Target, a SarA/SarZ/Rot-like helix-turn-helix transcriptional regulator from Mammaliicoccus sciuri: MEVILTYESKRDIILQKIFESTNLKRTDIIILYLLKTNVDSKITLKKIREILFYIPPAEISMSLTKLHKKNYLAKTRASYDERTLIIDNIDFEKISYSIDICDDIIKSQLSIN

Starting nanobody: EVQLVESGGGLVQPGGSLRLSCTTSTSIFSKAYMGWYRQAPGKQRELVASILYDGTTVYADSMKGRFTISRDNARNTVFLEMNNLTTEDTAVYYCNAKGYSGRYDKYEYWGQGTQVTVSS

The site centres on a helical stretch of the target carrying Phe92, Tyr97, Asp100 and Ile101, flanked by Ser21 and the loop from Asn38 to Ser41. Numbering is sequential along each chain, with no antibody scheme. All structures and binding outcomes here are computed, not measured.

## Y53L+Y100I

The binder's Tyr53 (CDR2) hydrogen-bonds to target Asp91. Its Tyr100 (CDR3) hydrogen-bonds to target Lys36 and Asp100 and rests against Phe92 and Ser96. For this variant, predicted binding strength shrinks sharply, and no reliable pose emerges. Both replacements lack a ring and a hydroxyl, so either could be responsible.

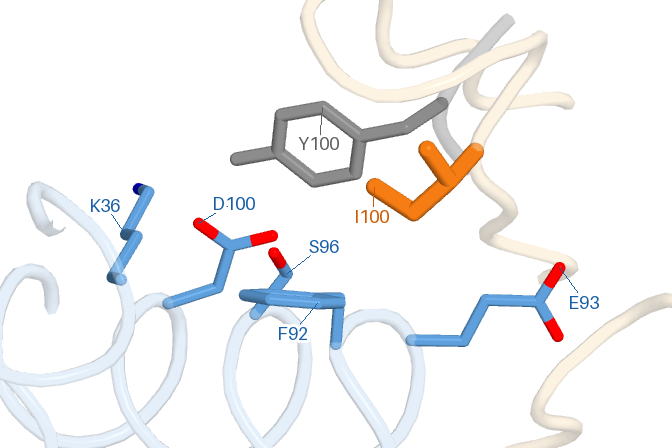
Y100I near target Lys36, Phe92 and Asp100, with the old side chain gray, the new one orange and target residues blue. Here and below, any dashes link polar atoms that lie close in one sampled model; the text follows the consensus of the predictions, so the two can differ.

## R103E

Arg103 in CDR3 hydrogen-bonds to the target backbone at Lys36, Asn38 and Asp40, and leans on Phe92. I'd call R103E a heavy loser for predicted binding, with no convincing placement. Glutamate cannot donate hydrogen bonds to backbone carbonyls, which probably costs the binder an anchor.

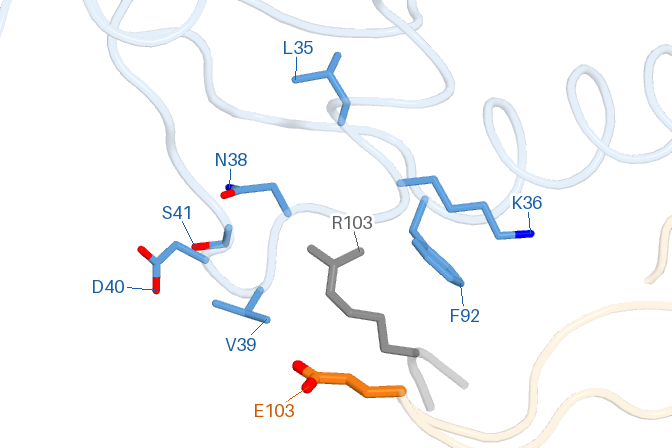
R103E laid onto the earlier pose, beside target Lys36, Asn38, Asp40 and Phe92.

## V58R

Val58 in CDR2 nestles against target Ser21, Tyr97 and Ile101. When V58R is introduced, the modelled complex is weaker and its geometry uncertain. A long, charged side chain probably fits this largely nonpolar spot poorly.

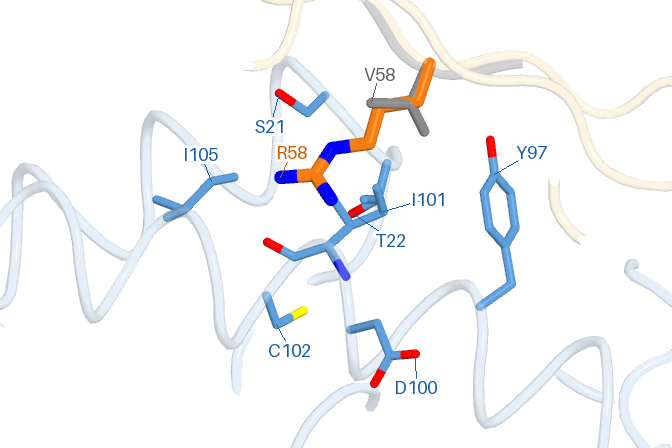
V58R laid onto the earlier pose, near target Ser21, Tyr97 and Ile101.

## Y33H+T56R

Tyr33 in CDR1 contacts target Tyr97 and hydrogen-bonds to Asp100, while Thr56 in CDR2 touches target Tyr97 and hydrogen-bonds to Lys94. With both changes, the nanobody is expected to bind more strongly, making this the best design so far.

The pose shifts. His33 adds a hydrogen bond to target Asp104, Arg56 lies against Ile101, and the binder's Leu47 and Ser50 also reach Asp104. CDR2 lets go of target Asp91 and Lys94. The new seating may explain the gain, but this variant cannot separate the two changes.

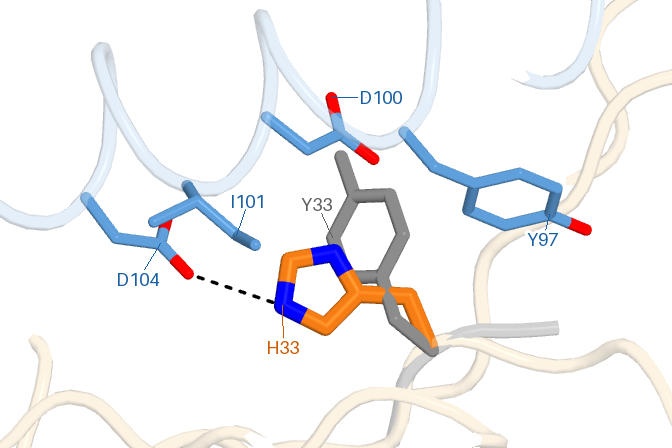
Y33H near target Tyr97, Asp100 and Asp104, with the old binder laid onto the new pose.

## K98F+Y100V

The binder's Lys98 sits near a like charge, target Lys107. Its Tyr100 now covers target Ser96 and Tyr97 and hydrogen-bonds to Asp100. Predicted binding strength falls steeply for this variant, which has no dependable pose. Losing the polar ring may outweigh any relief from repulsion, though Phe98 could also hurt.

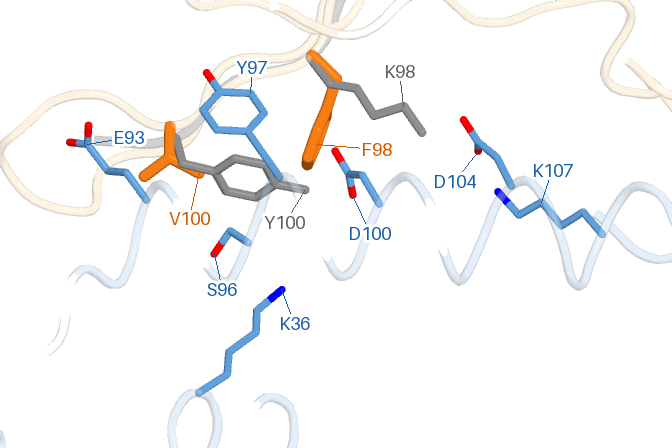
K98F+Y100V laid onto the earlier pose, near target Tyr97, Asp100 and Lys107.

## G102K+Y104V

In CDR3, Gly102 makes a backbone hydrogen bond to target Glu93, and Tyr104 grazes target Val39. I'd call this pair a loser for predicted binding. Lys102 finds no lasting partner, and Val104 only brushes target Lys36. The lost backbone bond may need glycine's flexibility, although neither change is tested alone.

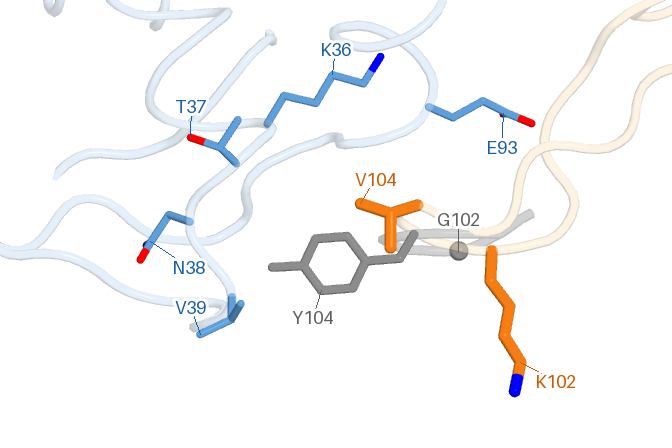
G102K+Y104V near target Lys36, Val39 and Glu93.

## Y100H

The binder's Tyr100 lies across target Ser96, Tyr97 and Asp100, hydrogen-bonding to the last. When Y100H is introduced, the computed complex is much weaker, with no trustworthy pose. Histidine is also a polar ring, so the contacts offer no clear explanation.

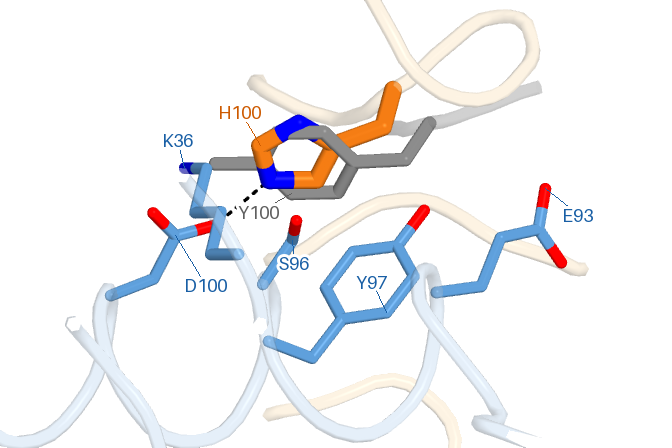
Y100H near target Ser96, Tyr97 and Asp100.

## S50K+R103K

Ser50 in CDR2 hydrogen-bonds to target Asp104. The binder's Arg103 grips the target backbone from Asn38 to Asp40 and touches Phe92. With these changes, the nanobody is predicted to bind far less strongly and cannot be placed reliably. Lys50 may be too long, or Lys103 may fail to reproduce arginine's fan of hydrogen bonds despite keeping the charge.

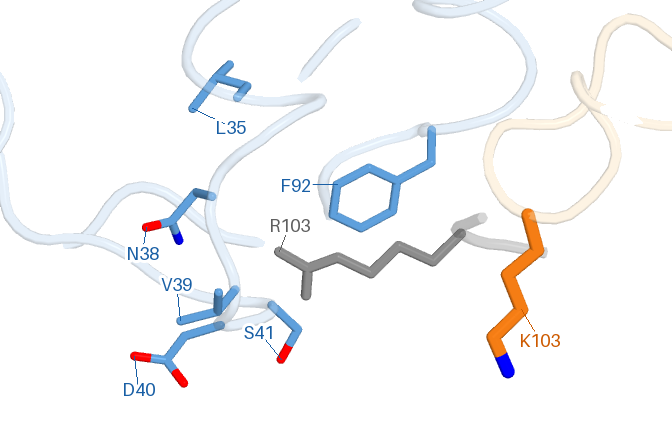
R103K laid onto the earlier pose, beside target Asn38, Val39, Asp40 and Phe92.

## H33Y

The binder's His33 touches target Tyr97 and hydrogen-bonds to Asp100 and Asp104. For the H33Y variant, predicted binding strength grows, and it becomes the best design so far.

Tyr33 spans target Tyr97, Asp100, Ile101 and Asp104, bonding to the last, so broader coverage probably helps. The binder's Lys31 also gains a salt bridge to target Glu93. Only T56R now differs from the start, so that change is a predicted improvement by itself.

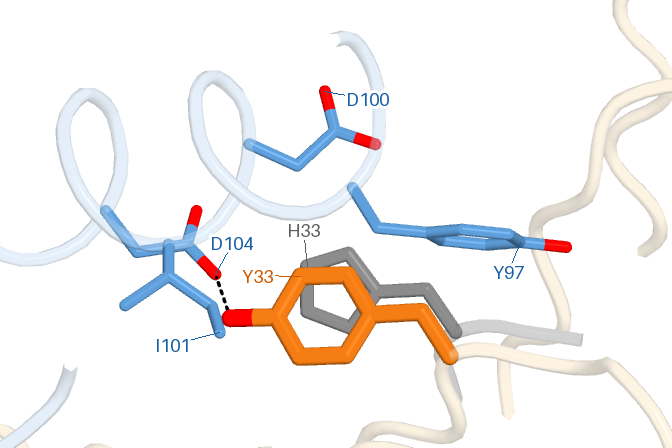
H33Y near target Tyr97, Asp100, Ile101 and Asp104.

## Y100H with Tyr33

The binder's Tyr100 now contacts target Glu93 and Ser96, and hydrogen-bonds to Asp100 and, through backbone, Tyr97. I'd call Y100H a winner for predicted binding here, and it is carried forward.

His100 keeps those contacts except Glu93, and the binder's Lys98 forms a salt bridge with target Asp104. The same change fared badly alongside His33, so the two rings, which share a target patch, seem to depend on each other.

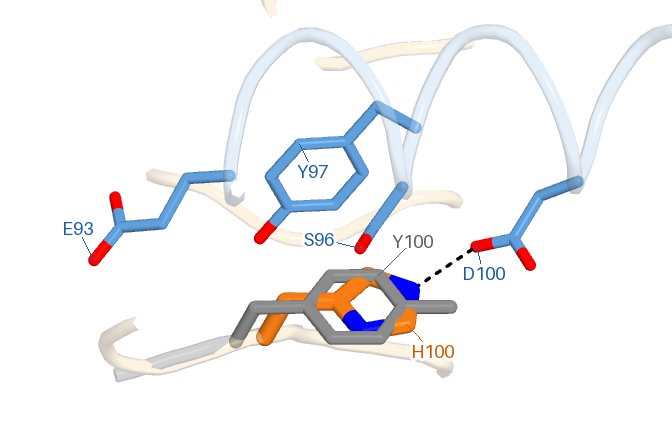
Y100H near target Glu93, Ser96, Tyr97 and Asp100.

## Y53T+T57S

In CDR2, Tyr53 rests on target Tyr97, and Thr57 makes a backbone hydrogen bond to target Ser21. When Y53T+T57S is introduced, the modelled complex is far weaker and lacks a credible pose. Serine could keep a backbone bond, so I suspect the missing ring, without being able to isolate it.

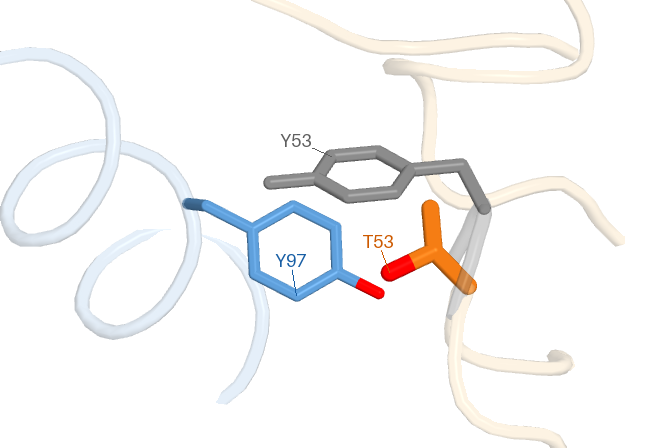
Y53T beside target Tyr97.

## G99L

Gly99 in CDR3 only skims target Tyr97. With G99L, the nanobody is expected to bind about as strongly, so the best design so far stands. Leu99 adds little contact. The binder gains a salt bridge from Lys106 to target Asp100 but loses those from Lys31 and Lys98, perhaps an even trade.

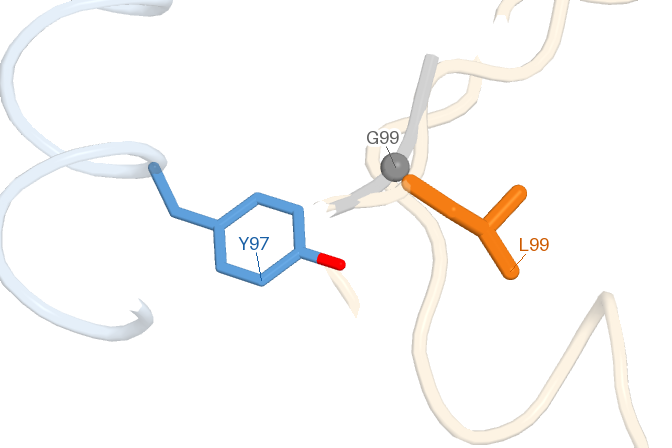
G99L beside target Tyr97.

## R56T+G99R

The binder's Arg56 lies against target Ile101, and its Gly99 grazes Tyr97. For this variant, predicted binding strength roughly persists, and neither change is kept. Thr56 touches target Ser21 and Ile101, while Arg99 hardly engages. Position 56 apparently needs no positive charge in this background.

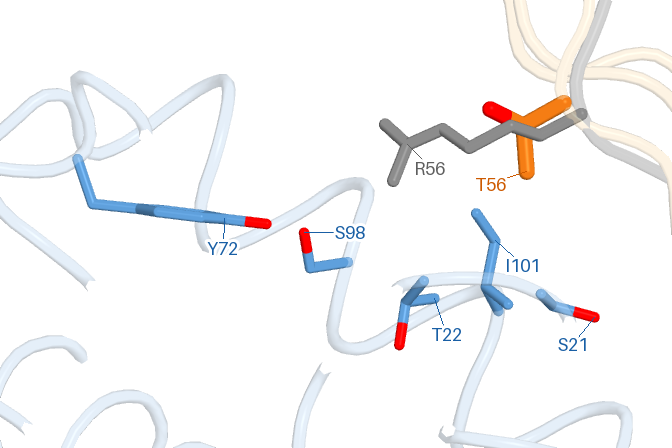
R56T near target Ser21, Thr22 and Ile101.

## G99R+H100Y

Next to the lightly engaged Gly99, the binder's His100 contacts target Ser96, Tyr97 and Asp100. I'd call G99R+H100Y neutral for predicted binding, so it is set aside. Tyr100 regains target Glu93 and Arg99 stays peripheral, while the binder's Thr57 and Lys98 lose their bonds. Either ring seems workable at 100 here.

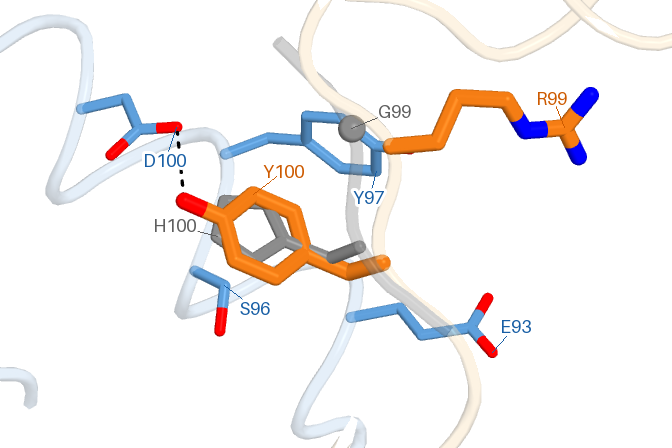
G99R+H100Y near target Glu93, Ser96, Tyr97 and Asp100.

## R56K+G99F

Again, the binder's Arg56 touches target Ile101 and its Gly99 skims Tyr97. When R56K+G99F is introduced, the predicted complex is tighter, giving a new best design so far.

Lys56 reaches target Ser21 and Thr22 as well as Ile101, while Phe99 makes little contact. The binder's Lys106 pairs with target Asp100 as its Lys98 releases Asp104. That swap also appears in neutral variants, so Lys56's wider packing is the likelier reason, though Phe99 may contribute.

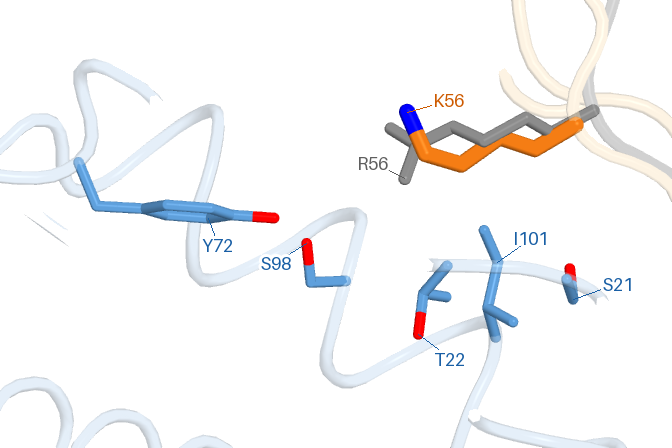
R56K near target Ser21, Thr22 and Ile101.

## Y53E

The binder's Tyr53 sits against target Tyr97. With Y53E, the nanobody is predicted to bind much less strongly, and the change is dropped. Glu53 scarcely reaches Tyr97, and the binder's Lys31 loses its backbone hydrogen bond there. This suggests that the aromatic contact supports the neighbouring interface.

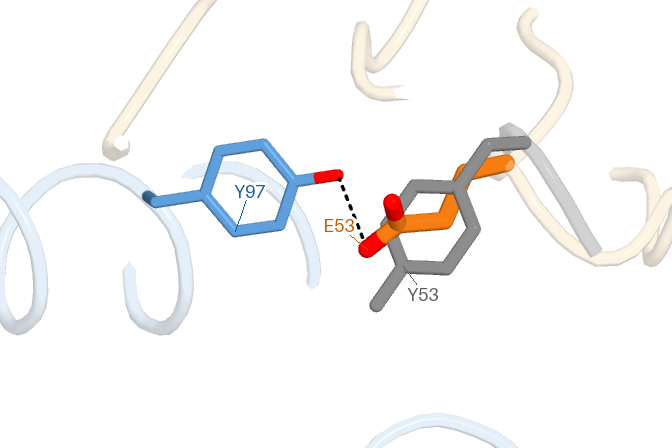
Y53E beside target Tyr97, with the old binder laid onto the new pose.

## What the predictions favor

The overall best design carries T56K+G99F+Y100H. It has a confidently modelled interface and is predicted to bind far better than the start.

Final sequence: EVQLVESGGGLVQPGGSLRLSCTTSTSIFSKAYMGWYRQAPGKQRELVASILYDGKTVYADSMKGRFTISRDNARNTVFLEMNNLTTEDTAVYYCNAKFHSGRYDKYEYWGQGTQVTVSS

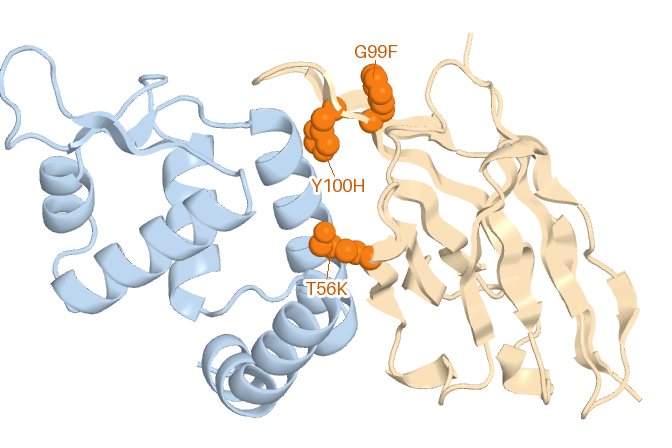
The final complex, with the target pale blue, the binder pale orange and side chains that differ from the start as orange spheres.

The predictions favor surrounding target Tyr97 with rings: binder Tyr33, Tyr53, and histidine or tyrosine at 100, with histidine favored only alongside Tyr33. They also favor hydrogen-bond donors facing the target's acids, with binder Tyr33, Tyr37 and Ser50 at Asp104, His100 and Lys106 at Asp100, and Lys31 at Glu93.

At one edge, keep binder Arg103 against the target's loop backbone, and probably Gly102 beside it. At the other, binder Lys56 suits target Ser21, Thr22 and Ile101, apparently through packing, and a compact nonpolar residue suits 58. Binder position 99 tolerates varied side chains.

Avoid glutamate at binder positions 53 and 103, arginine at 58, and His33 together with His100. Aliphatic residues at 100 and lysine at 50 or 103 also look unfavorable, though they were only tested in pairs.